The target is the FeS assembly SUF system protein from Bacteroidota: METDEDALAEVVIDKIKLVYDPEIPLNVYDLGLIYRVDINNYDVAITMTLTNPACPSGSEIAGAVKRVIEDIPGVRSTTVRVTFDPPYSPEMMSDAARLELGLL

The starting design is a nanobody, numbered sequentially along its chain: QVQLVESGGGLVQAGGSLRLSCAASGSIFGISNFGWYRQAPGKQRELVAAITSGGSTNYADSVKGRFTISRDNAKNTVYLQMNSLKPGDTAVYYCNLELPLPLYTLVYWGQGTQVTVSS

Modelled complex:
């Protein structure tokens, strides 16, 4: 049996946690870069931001997110959209990320 | 398990009415926001109506006064009552469920139901 539909959102988040920011050594989920996860059956769409809109690695980060989700058994398509509205703020980080960076 | 099942679409003459239903499975119905969207061939999907978990509603200008979104928490179902239908209302209609979580918004989409309004 392929990925359980009940568990797909959790698996998507677990895969996103494998993708790291090139400037801050934390994964893009814990940094708060994921704004939205859309699940349409087995079609997945991600809306995310970057810590720096001028970052030259932005397309590589988005591509990595797309690839890790595409590896989930049963996923039919994945799209990733990068937005800066709202602009990123460090307040978007998880409590775990703040602890790891010594900000708590 | 979250699944959204739309029903109630079909062929109707201009001036007629249809009621679309979106049945949601799972325990999160009461805390979720819902929307109805539509997409005509060659066009972008557009918001038609939305209803929050608290019952506040919002409508696209093109449907105000003709369409009504409602929710029945006892039946885990969201409705779109469509009156005074026009050929321009022809589209596939989708419902979605939005669940705000601490770090991101999780959104589930239904499969869509076709509405065709003949002149």

All structures and binding outcomes here come from computation, and none has been measured.

## Mutant 1: E98F, L103V, V107K

Compared with the starting design, the CDR3 mutations E98F, L103V and V107K are predicted to bind far worse. Originally, E98 forms a salt bridge with the target's R36, L103 rests against target residues Y29 and S94, and V107 lies against R36 and D38 while hydrogen bonding through its backbone to the same target strand.

The mutant has no reliable modelled pose. Removing an acid and adding a lysine near R36 could be unfavorable, but the mutations' effects cannot be separated.

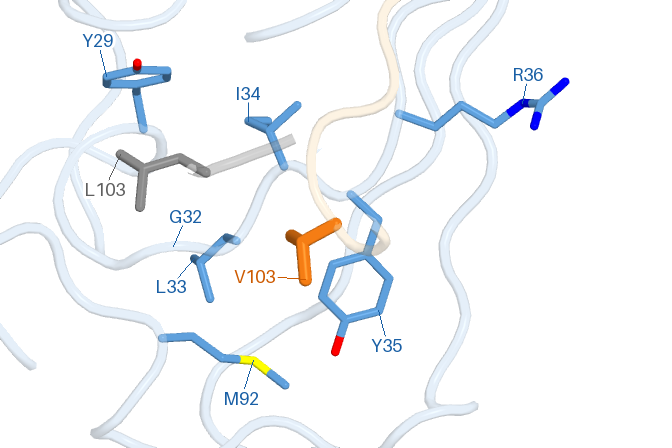
L103V, overlaid on the earlier pose near target residues Y29, Y35 and M92, with the old side chain gray, the new one orange and the target's residues blue. These views use one predicted model apiece and draw its polar contacts as dashes; the description keeps to bonds found in a majority of the models.

## Mutant 2: Y104I, L106V, V107T

With Y104I, L106V and V107T, the predicted interface is much less stable. In the starting design, Y104 covers the target's I13, Y29, I34, Y35 and V37, and L106 touches A9 and V37. The mutant cannot be placed with confidence. Shorter side chains may underfill this hydrophobic surface, though V107T could also contribute.

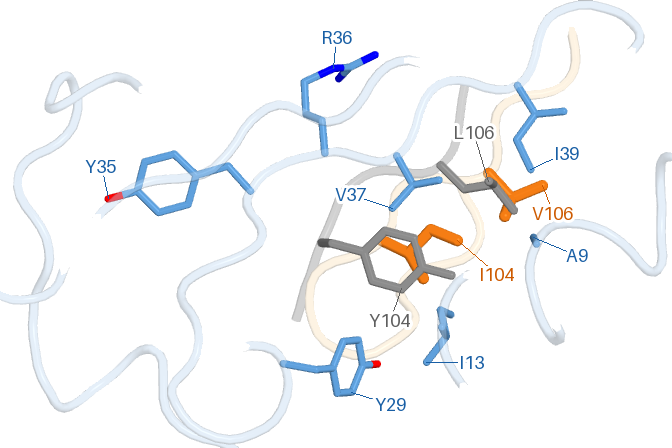
Y104I and L106V near the target's A9, I13, Y29 and V37.

## Mutant 3: L103Q

Once L103Q is in the sequence, predicted affinity is about the same. Glutamine keeps leucine's contacts with the target's Y29 and S94 and adds a hydrogen bond to the Y29 backbone. That bond may only repay the cost of taking a polar group out of water. The starting design remains the best so far.

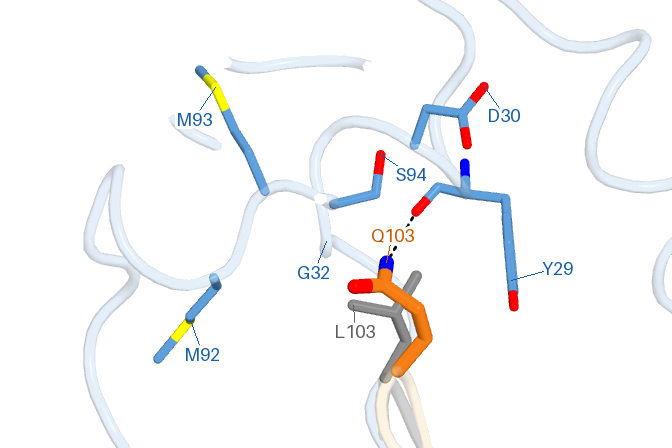
L103Q beside the target's Y29 and S94.

## Mutant 4: L103E, Y104L, Y108G

Together, L103E, Y104L and Y108G severely compromise predicted affinity. They put a charge where leucine met the target's Y29 and S94, remove the ring at 104, and delete the side chain that leaned on the target's I39. No dependable pose emerges, so the cause is unresolved.

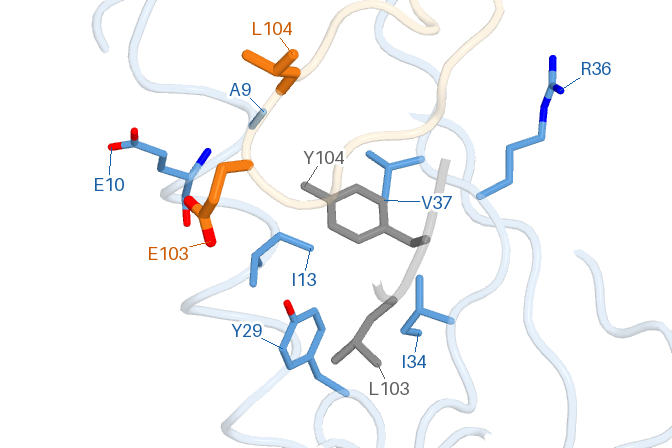
Y104L and L103E, overlaid on the earlier pose near the target's I13, Y29 and I34.

## Mutant 5: L103Y, T105W, L106W

Against the starting design, L103Y, T105W and L106W come out far worse in the prediction. The original T105 pairs its backbone with the target's Y35 and V37, between two leucines that pack against the target. The mutant's binding mode is uncertain. So much added bulk may keep CDR3 from lying along the target strand.

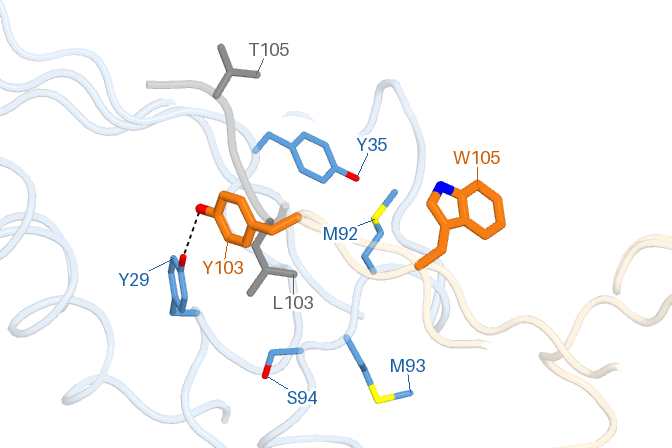
L103Y and T105W near the target's Y29, Y35 and S94.

## Mutant 6: L103M

The modelled interface after L103M is plausibly more stable. Methionine touches the same target residues as leucine, Y29 and S94, so the contacts alone do not explain the gain. Its flexible, unbranched chain may fit more comfortably there. L103M is carried forward in the best design so far.

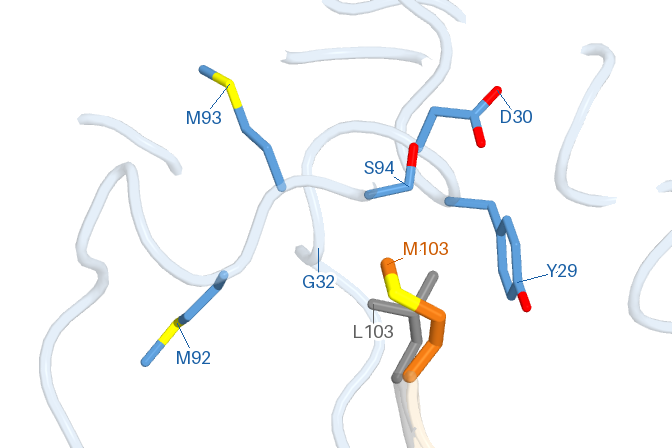
L103M beside the target's Y29 and S94.

## Mutant 7: E98W, T105I, V107Y

With E98W, T105I and V107Y added, expected affinity is much lower. Tryptophan at 98 loses the salt bridge to the target's R36 and finds no lasting replacement contact. I105 and Y107 preserve the backbone hydrogen bonds to the target strand, and Y107 still lies against R36 and D38. The lost bridge is the visible difference, but it is not tested alone.

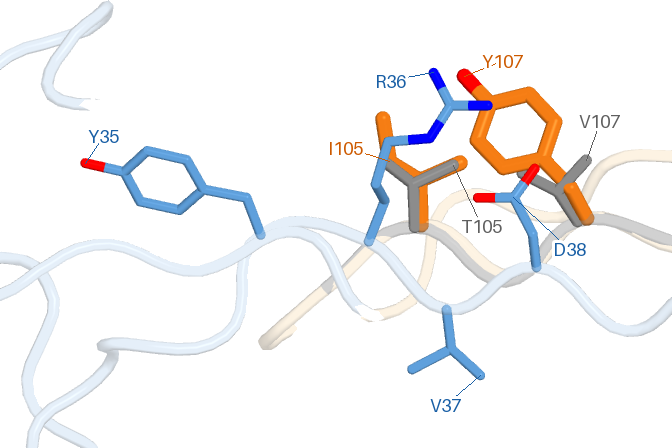
V107Y and T105I along target residues Y35 to D38.

## Mutant 8: S27K, Y104F, L106F

The combination of S27K, Y104F and L106F boosts predicted affinity. Where leucine reached only the target's A9 and V37, F106 also meets L8, V12 and I39, spanning a hydrophobic patch between helix and strand. F104 keeps the tyrosine's contacts and also touches Y35. In CDR1, K27 forms a salt bridge with the target's D4, where serine had no steady partner.

Elsewhere, the binder's Q1 hydrogen bonds to the backbone of target N41, and its V2 and S25 engage target E5. V107 loses its side-chain contacts and the E98 salt bridge disappears, so that bridge seems dispensable here. Fuller hydrophobic packing is an attractive explanation, though no mutation is isolated. All three carry forward.

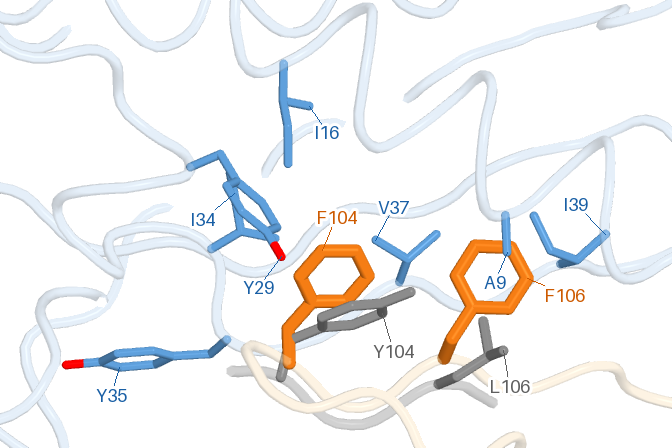
Y104F and L106F against the target's A9, Y29, I34, V37 and I39.

## Mutant 9: K27T, F106M, Y108I

Relative to the best design so far, K27T, F106M and Y108I are computed to bind far worse. T27 loses the salt bridge to the target's D4, and M106 no longer reaches L8 or V12. Y108 had packed against the target's E5, L8 and I39 and hydrogen bonded to the E5 backbone, whereas isoleucine retains only I39.

The binder's V107 regains its packing and Q111 bonds to target N41, but other contacts drop away. The shared theme of the mutations is a retreat from the target's N-terminal helix and the loop before it.

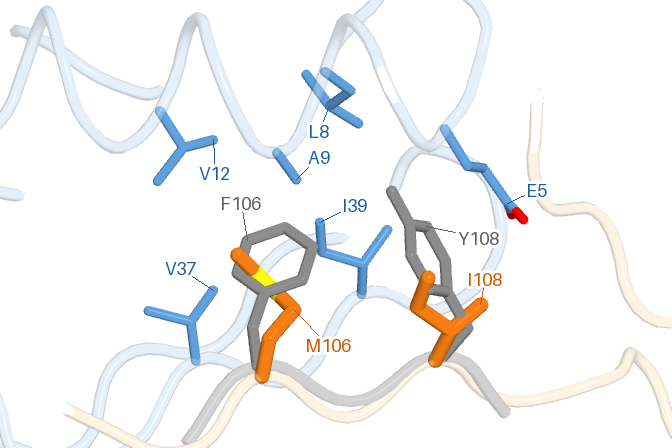
F106M and Y108I near the target's E5, L8, V12 and I39.

## Mutant 10: F34Y

After the CDR1 mutation F34Y, the predicted interface is more stable. Neither ring makes steady contact with the target, and the binder actually loses K27's salt bridge to target D4 and the contacts of S25 and I28 with target E5. The contacts leave this gain unexplained, though an effect within the nanobody is possible. F34Y joins the best design so far.

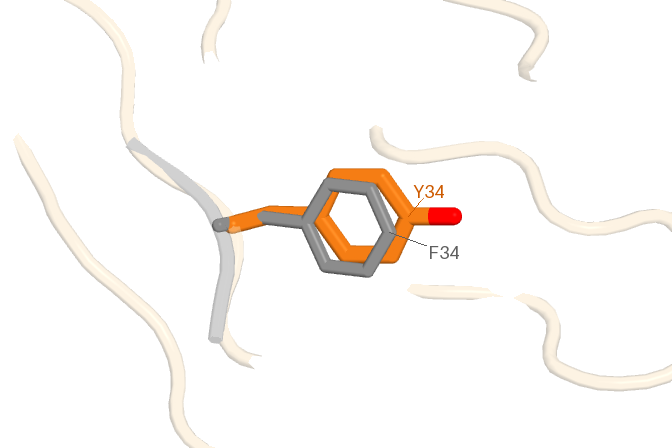
F34Y in the binder, with no target residue close enough to be drawn.

## Mutant 11: T105S

With T105S in place, predicted affinity is lower. Serine keeps the backbone hydrogen bonds to the target's Y35 and V37 but loses threonine's packing against R36. The missing methyl group may matter in this setting, and threonine stays.

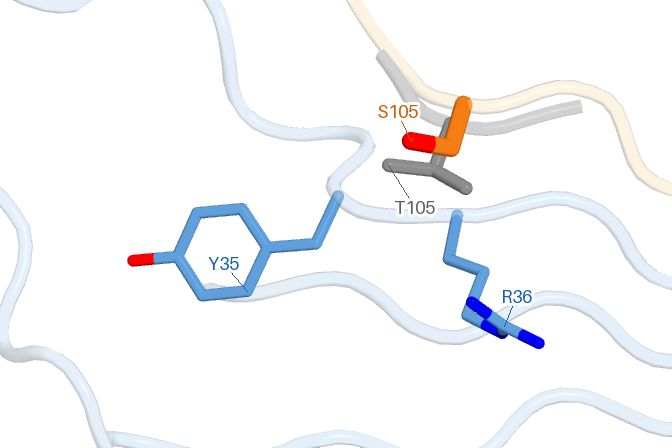
T105S beside the target's Y35 and R36.

## Mutant 12: I28F, F29P, T105S

The mutations I28F, F29P and T105S raise predicted affinity. Position 28 has no persistent target contact before or after, and proline at 29 gives up phenylalanine's contact with the target's E5. This time S105 keeps both the backbone pairing and the packing against target R36.

Since T105S alone is unfavorable, the CDR1 pair appears to make the difference, perhaps by reshaping that loop and subtly shifting how the binder sits. All three enter the best design so far.

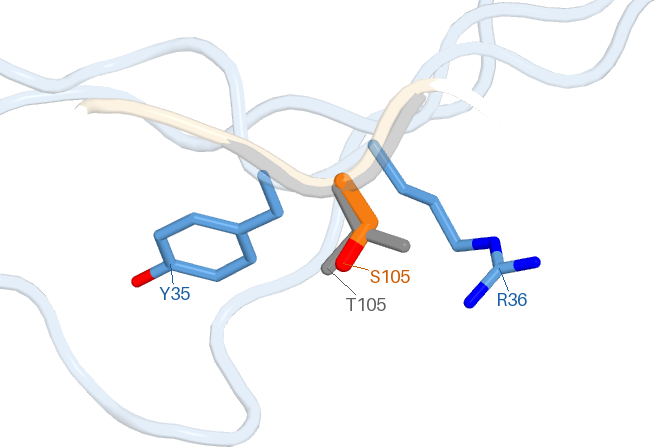
T105S in this mutant, next to the target's Y35 and R36.

## Mutant 13: P102S, S105E, F106A

Set against the best design so far, P102S, S105E and F106A are predicted to be far worse. P102 only grazes the target's Y29, S105 pairs with the strand, and F106 fills the hydrophobic patch. The mutant has no trustworthy pose. Stripping away the ring at 106 is a likely cause, although losing proline's rigidity or adding a charge could also matter.

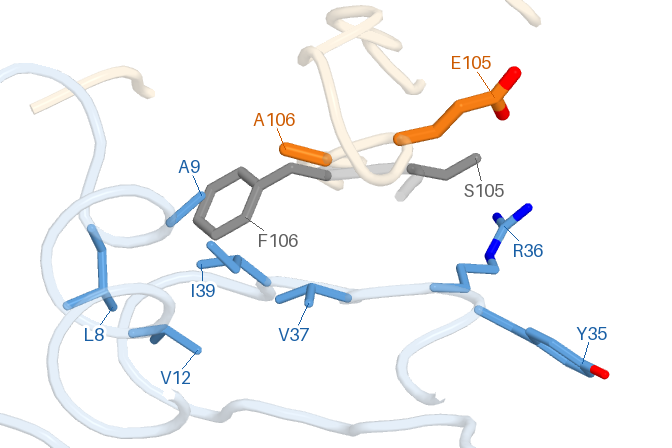
F106A and S105E near the target's L8, V12, R36 and V37.

## Mutant 14: F106S

F106S leaves the modelled interface far less stable. Phenylalanine had contacted the target's L8, A9, V12, V37 and I39, and with serine the complex no longer settles into a credible arrangement. This single mutation isolates the position, and suggests that a small polar side chain cannot cover the patch.

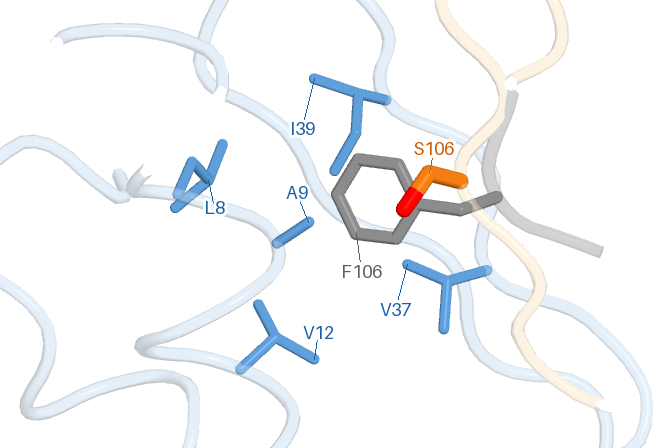
F106S, overlaid on the earlier pose near the target's L8, A9, V12, V37 and I39.

## Mutant 15: F104L

Once F104L is introduced, computed affinity is essentially unchanged. Leucine holds on to the target's Y29 and I34 while losing I13, Y35 and V37. The ring's wider reach apparently adds little in this design, which also cautions against blaming leucine at 104 for mutant 4. F104 is retained.

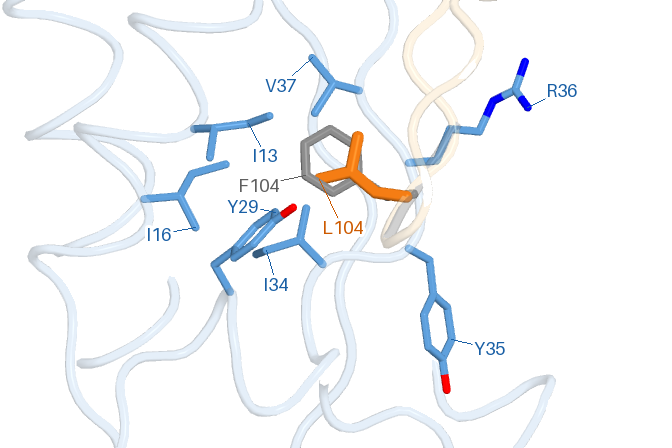
F104L near the target's I13, Y29, I34 and V37.

## Mutant 16: Y108H

The Y108H mutation sharply reduces predicted affinity. Tyrosine packs against the target's L8 and I39, while the histidine mutant yields no convincing pose. A smaller, more polar ring probably suits these hydrophobic partners poorly. Glycine and isoleucine at 108 also appear in poorly performing mutants, though alongside other mutations.

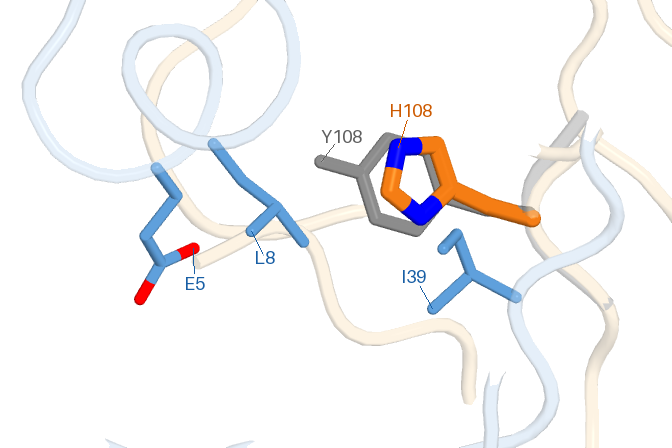
Y108H, overlaid on the earlier pose near the target's E5, L8 and I39.

## What this target wants

The best design overall is mutant 12, which carries S27K, I28F, F29P, F34Y, L103M, Y104F, T105S and L106F. It has a confidently modelled interface and is predicted to bind far better than the start.

Its sequence is: QVQLVESGGGLVQAGGSLRLSCAASGKFPGISNYGWYRQAPGKQRELVAAITSGGSTNYADSVKGRFTISRDNAKNTVYLQMNSLKPGDTAVYYCNLELPLPMFSFVYWGQGTQVTVSS

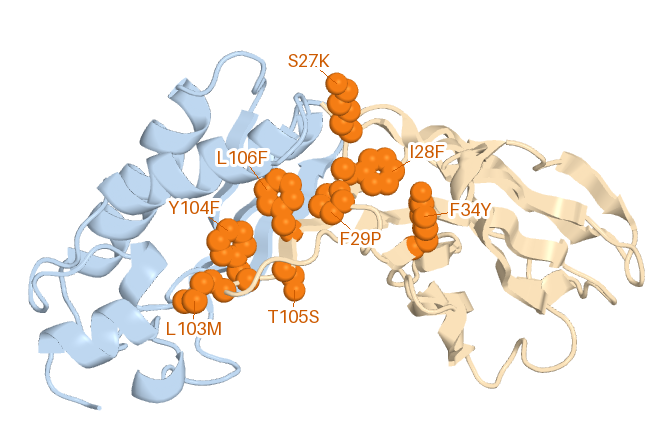
The whole final complex, with the target pale blue, the binder pale orange and the side chains that differ from the start as orange spheres.

The predictions favor a binder that runs alongside the target's strand, with backbone hydrogen bonds from positions 105, 107 and 109 to target residues Y35, V37 and I39. From that footing, side chains reach the hydrophobic surface between strand and helix. The clearest preferences are phenylalanine at 106 and tyrosine at 108, which both contact the target's L8 and I39.

Near the target's Y29, the models prefer methionine at 103 and accept either phenylalanine or leucine at 104. At 105, threonine or serine can serve, depending on CDR1. That loop can improve predicted binding without adding contacts, and the salt bridges to the target's R36 and D4 both appear dispensable.

The predictions argue against smaller, more polar residues at 106 or 108 and, less firmly, against crowding several bulky rings into positions 103, 105 and 106 at once.